Design review of a minibinder against a MoaD/ThiS family protein

The starting design is a helical minibinder of 94 residues that rests mainly through its first and fifth helices on the target, a MoaD/ThiS family protein from Candidatus Lokiarchaeota.

Target sequence: MKQVAELLETGIYETFTPEKTMTVKDLLAELKLEGKYFGILVNGKKADESTKISPEDSIVILPHIAGGI

Starting design: SDAEVVLDFMFLTVAILMGLSTEETYEEFYNYLIKKIGKDPDGIKILNLIEELYKSGDVKKVISKLKKMKSKSKLIRVMKKQFLKILKFHLKNQ

On binder helix 1, Phe11 lies over the target's Gly39, Ile40, Leu41, Lys46 and Leu62, a largely nonpolar patch built mostly from strands, while Asp8 pairs with that lysine. The binder's Leu7 and Met10 meet the target stretch from Leu62 to Ile65, and its Val14 and Met18 reach target Tyr13 and Thr15 respectively. Helix 5 leans on the target's loops, at Gly11 to Tyr13 and at Ile65.

All structures and binding outcomes here come from computation, not measurement. Each design is made from the best one so far, called the template, and compared with it.

The first design puts threonine in place of the binder's Phe11, and the predicted outcome for binding is a decline. The phenyl ring covers the target patch around Leu41 and Leu62, whereas the threonine variant cannot be placed with confidence. A short, polar side chain probably covers too little of this surface. Phe11 stays in the template.

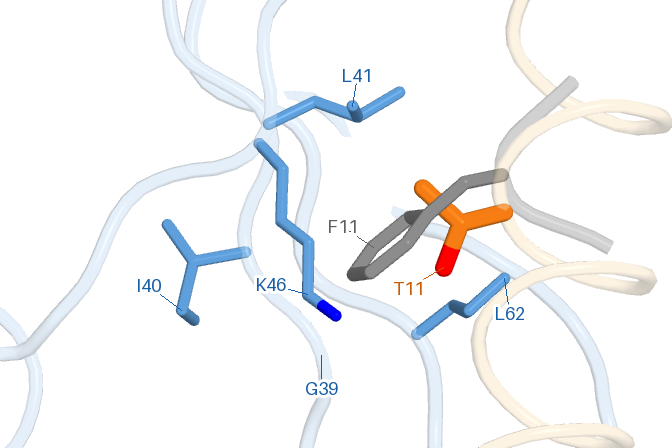
Threonine (orange) in place of binder Phe11 (gray), with target Gly39, Ile40, Leu41, Lys46 and Leu62 in blue. The close-ups each come from a single predicted structure, whose polar contacts are dashed; the text goes by what most predictions agree on, which may be fewer bonds.

Carrying leucine in place of Asp8, the binder is predicted to bind worse than the template. Aspartate forms a salt bridge with target Lys46, which an uncharged side chain cannot do. Losing it is the likely cost, although the modelling gives no reliable position for the leucine. Asp8 is kept.

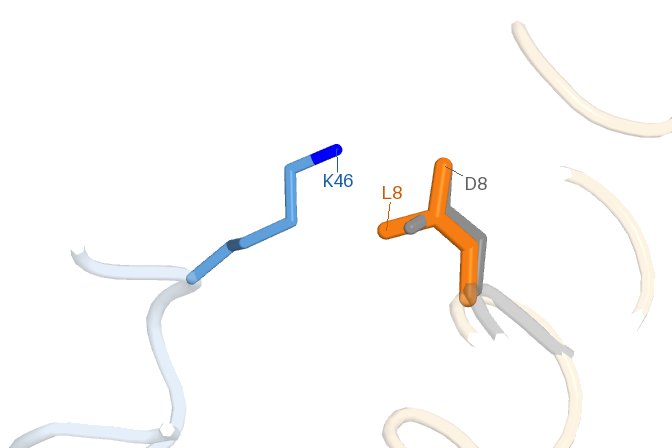
Leucine in place of binder Asp8, with the variant laid onto the earlier design's pose beside target Lys46.

With leucine in place of the binder's Phe11, the computed call is improved binding. Leucine retains target Gly39, Leu41, Lys46 and Leu62 and gives up Ile40. Elsewhere, binder Met10 now reaches target Leu62, and binder Val14 and Phe29 reach target Leu41. A smaller side chain that is still hydrophobic may let its neighbours settle more closely. This design becomes the template.

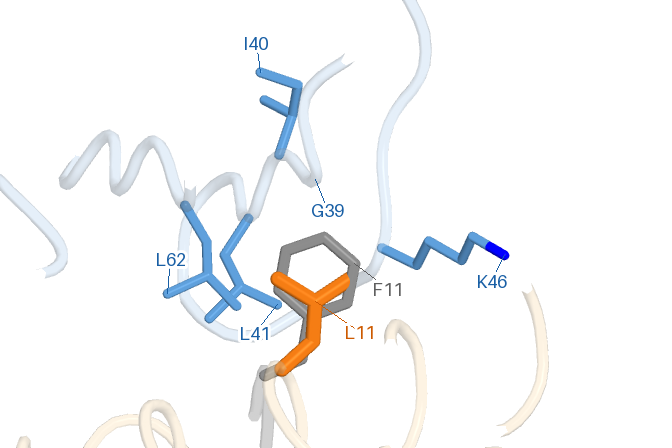
Leucine in place of binder Phe11, among target Gly39, Ile40, Leu41, Lys46 and Leu62.

Given methionine in place of Val78, the binder is expected to bind the target much as before. Either side chain on helix 5 rests against Ile69, the target's last residue, so the extra length finds no new partner. The template keeps valine.

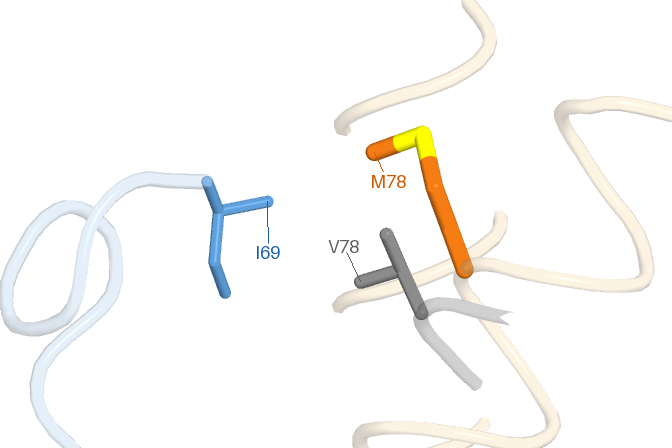
Methionine in place of binder Val78, next to target Ile69.

Arginine in place of the binder's Met10 appears to improve modelled binding. Its long aliphatic stem preserves methionine's contacts with target Leu62 and Ile65, and it adds a hydrogen bond to the backbone of target Pro63. A backbone carbonyl is a natural acceptor for a guanidinium group, and gaining that bond without sacrificing packing plausibly explains the result. Arg10 joins Leu11 in the template.

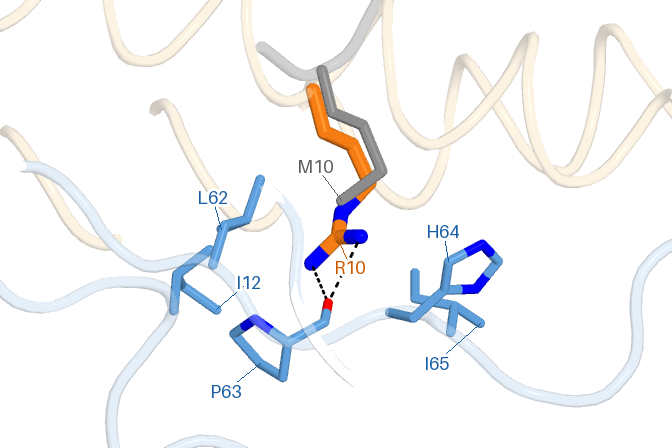
Arginine in place of binder Met10, with target Ile12, Leu62, Pro63, His64 and Ile65.

The next design puts alanine in place of Val14 on binder helix 1, and the predicted outcome is essentially no change. Valine touches target Tyr13 and Leu41, and alanine only Tyr13. Binder Leu20 also loses target Gly44, and binder Phe89 loses target Tyr13. The contacts do not explain why these losses cost so little. Val14 remains.

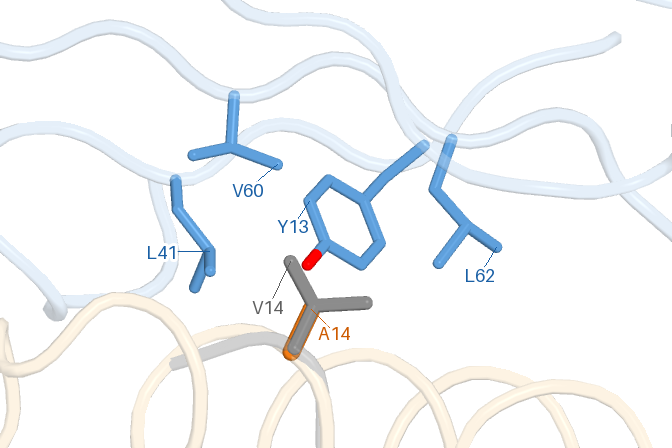
Alanine in place of binder Val14, with target Tyr13, Leu41, Val60 and Leu62.

Carrying phenylalanine in place of Leu11, the binder is predicted to bind far worse than the template. The restored ring regains target Ile40 and holds leucine's other partners, but binder Leu7 comes away from target Gly39. This agrees with the earlier comparison of the same residues, now with Arg10 present: the ring touches more of the target itself, yet its bulk may keep the rest of helix 1 from seating well. Leu11 stays.

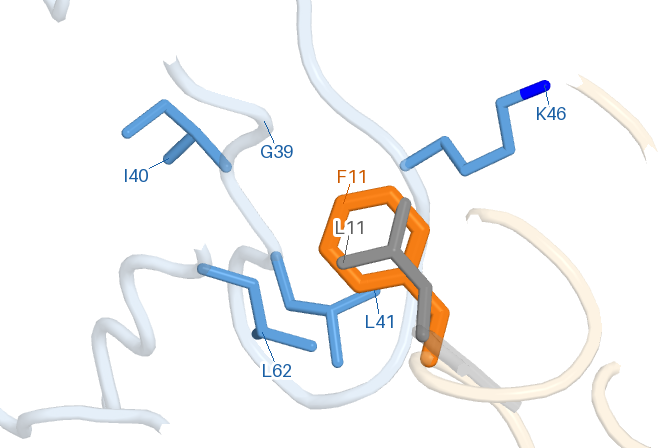
Phenylalanine in place of binder Leu11, among target Gly39, Ile40, Leu41, Lys46 and Leu62.

For valine in place of the binder's Arg10, the computed call is weakened binding. Valine only grazes target Leu62, and has neither arginine's contact with target Ile65 nor its bond to Pro63. Binder Leu7 and Gln82 also lose target Gly39 and Ile65 respectively. A short, branched side chain seems unable to span the distance to this loop, and the substitution is dropped.

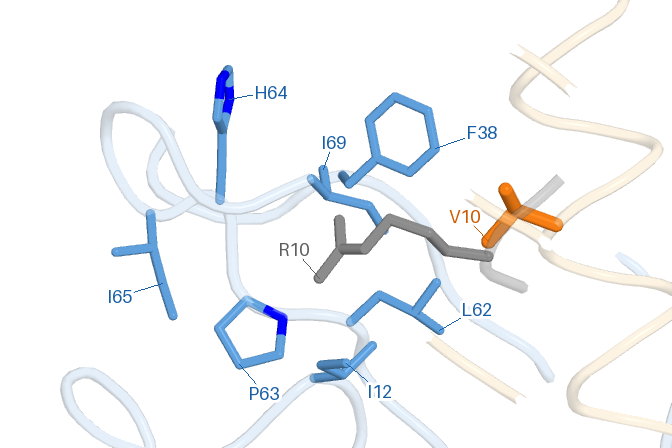
Valine in place of binder Arg10, with target residues including Leu62, Pro63, His64 and Ile65.

With serine in place of Thr25, the binder is expected to bind about as it did. Both of these small hydroxyl residues sit on helix 2 against target Lys45, which suggests that threonine's extra methyl group adds little. The template retains Thr25.

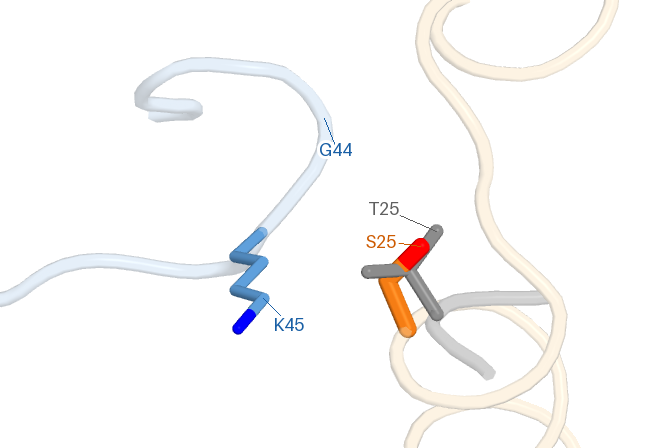
Serine in place of binder Thr25, beside target Gly44 and Lys45.

Glutamate in place of the binder's Arg10 appears to impair modelled binding. It still lies against target Leu62, but the Ile65 contact and the hydrogen bond to Pro63 are gone. Glutamate is shorter than arginine, and its carboxylate cannot donate a hydrogen bond to a carbonyl, so both reach and chemistry probably count against it. Arg10 is kept.

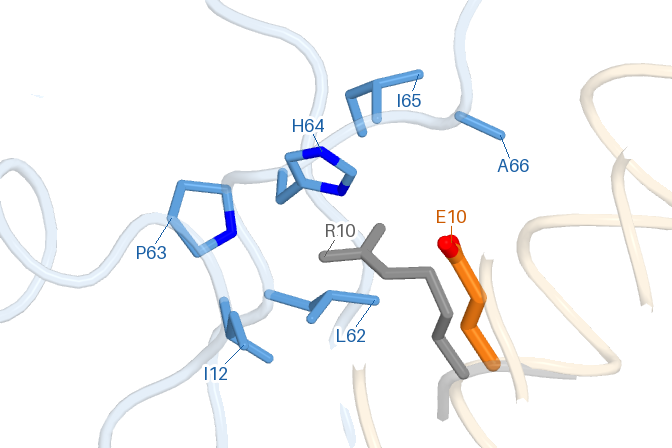
Glutamate in place of binder Arg10, with target Ile12 and Leu62 through Ala66.

Another design puts phenylalanine in place of Met18 on binder helix 1, with no real change in predicted binding. The ring meets target Tyr13 and Thr15 just as methionine does. Exchanging one nonpolar group for another apparently offers this spot nothing new, and the template is unchanged.

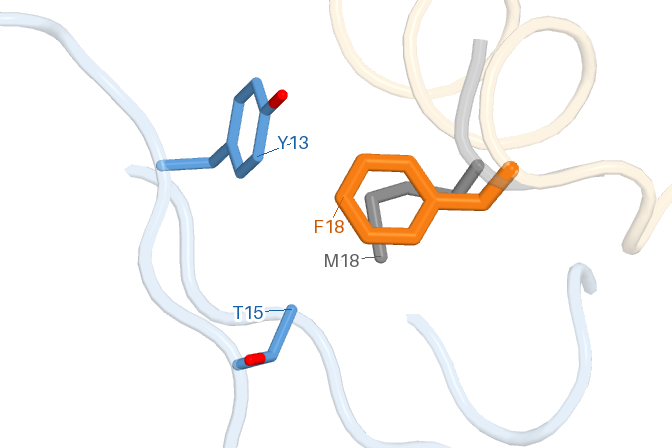
Phenylalanine in place of binder Met18, beside target Tyr13 and Thr15.

Carrying tryptophan in place of Arg10, the binder is predicted to bind far worse than the template. The indole spreads across target Ile12, Leu62, Pro63 and Ile65, but makes no hydrogen bond to the Pro63 backbone, and binder Gln82 loses target Ile65. Methionine, valine and glutamate also lack that bond and also trail arginine. The size of this decline may reflect the added difficulty of fitting a large, rigid ring. The template keeps arginine.

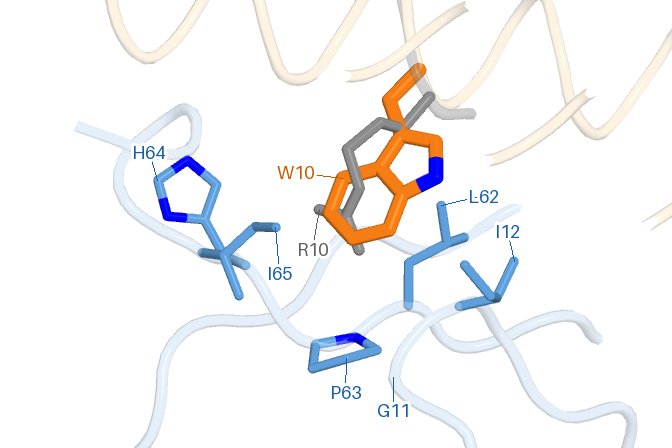
Tryptophan in place of binder Arg10, with target Gly11, Ile12 and Leu62 through Ile65.

For tyrosine in place of Phe89 on binder helix 5, the computed call is roughly unchanged binding. Either ring lies against target Ile12 and Tyr13, and the added hydroxyl gains no hydrogen bond to the target. Binder Met18 loses touch with target Tyr13, at no evident cost. Phe89 remains.

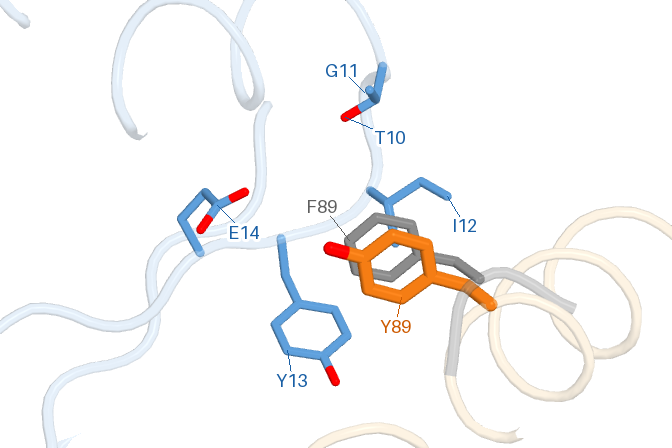
Tyrosine in place of binder Phe89, along target Thr10 through Glu14.

Given leucine in place of Ala15, the binder is expected to bind the target much less readily. Alanine, on helix 1, only brushes target Leu41 and Gly44. Leucine engages both more fully, but binder Leu11 loses target Lys46 and binder Leu20 loses target Ser58. The larger side chain probably acts as a wedge where the two proteins already lie close. Ala15 stays.

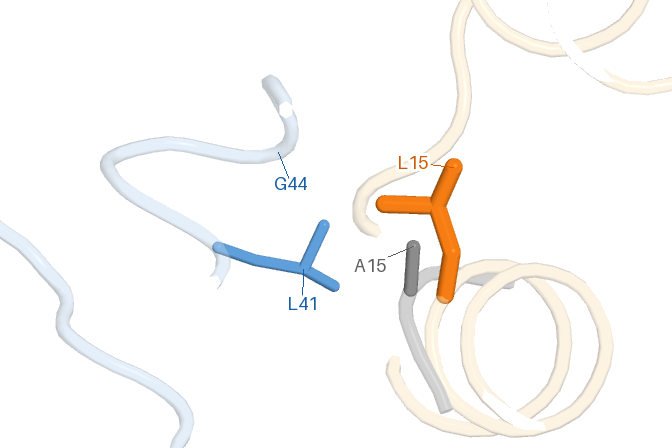
Leucine in place of binder Ala15, facing target Leu41 and Gly44.

Glutamate in place of the binder's Met18 appears to improve modelled binding. It gives up target Thr15 but stays against Tyr13 and now forms a hydrogen bond with it. Meanwhile, contact with target Gly44 passes from binder Leu20 to binder Thr25. A tyrosine hydroxyl is a good donor for a carboxylate, and since phenylalanine here makes no difference, the polar bond is the likeliest source of the gain. Glu18 enters the template.

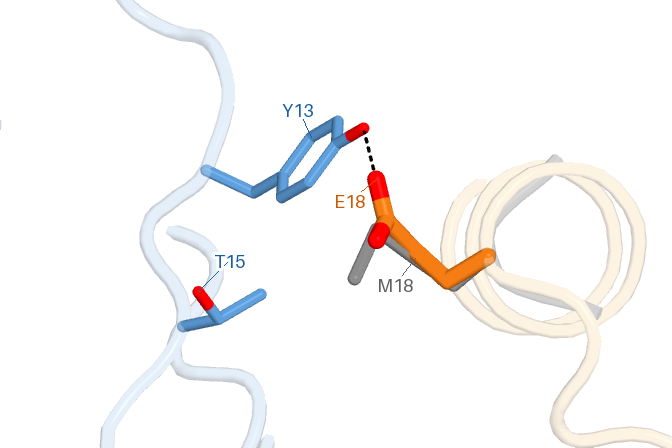
Glutamate in place of binder Met18, beside target Tyr13 and Thr15.

A further design puts arginine in place of the binder's Leu11, and the predicted outcome is a steep decline. Arginine keeps target Leu41 and Lys46, loses Gly39 and Leu62, and brings its positive charge close to that of Lys46. Binder Val14 gains target Leu62, while binder Thr25 loses target Gly44. Charge repulsion and poorer cover of the nonpolar patch probably both contribute. Leu11 is retained.

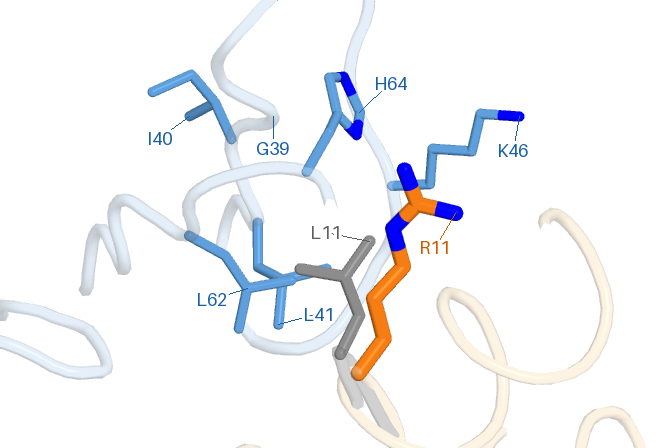
Arginine in place of binder Leu11, with target Gly39, Ile40, Leu41, Lys46, Leu62 and His64.

The best design overall carries arginine in place of Met10, leucine in place of Phe11 and glutamate in place of Met18. It is predicted to bind far better than the starting design, and its interface is modelled with confidence.

Final design: SDAEVVLDFRLLTVAILEGLSTEETYEEFYNYLIKKIGKDPDGIKILNLIEELYKSGDVKKVISKLKKMKSKSKLIRVMKKQFLKILKFHLKNQ

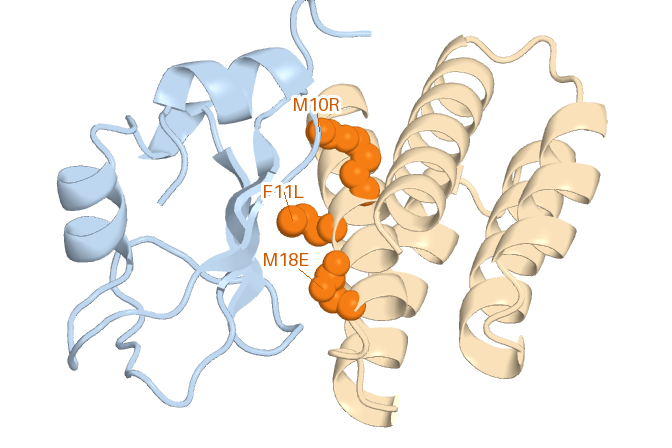
The final complex, with the target in pale blue, the binder in pale orange and binder Arg10, Leu11 and Glu18 as orange spheres.

The predictions favor a binder whose first helix lies close against the target's strands, with a hydrophobic centre and polar bonds around it. At binder position 11, leucine suits the patch formed by target Gly39, Leu41 and Leu62 better than an aromatic, small polar or positive side chain. At position 10 they favor arginine, which lies along target Leu62 and Ile65 and, in the final model, bonds to the backbones of target Pro63 and Gly11. Acidic residues are preferred at position 8, opposite target Lys46, and at position 18, opposite target Tyr13. Position 15 does much better as alanine than as leucine.

Binder positions 14, 25, 78 and 89 provide supporting contacts, and each tolerates the one fairly conservative substitution tried there. What the predictions disfavor is a bulky ring at position 10 or 11, a residue at 10 that cannot bond to the target backbone, added size at 15, and either losing the salt bridge to target Lys46 or setting a positive charge beside it. A side chain that touches more of the target while displacing its neighbours repeatedly fares worse, so the favored residues are those that let the whole helix sit well.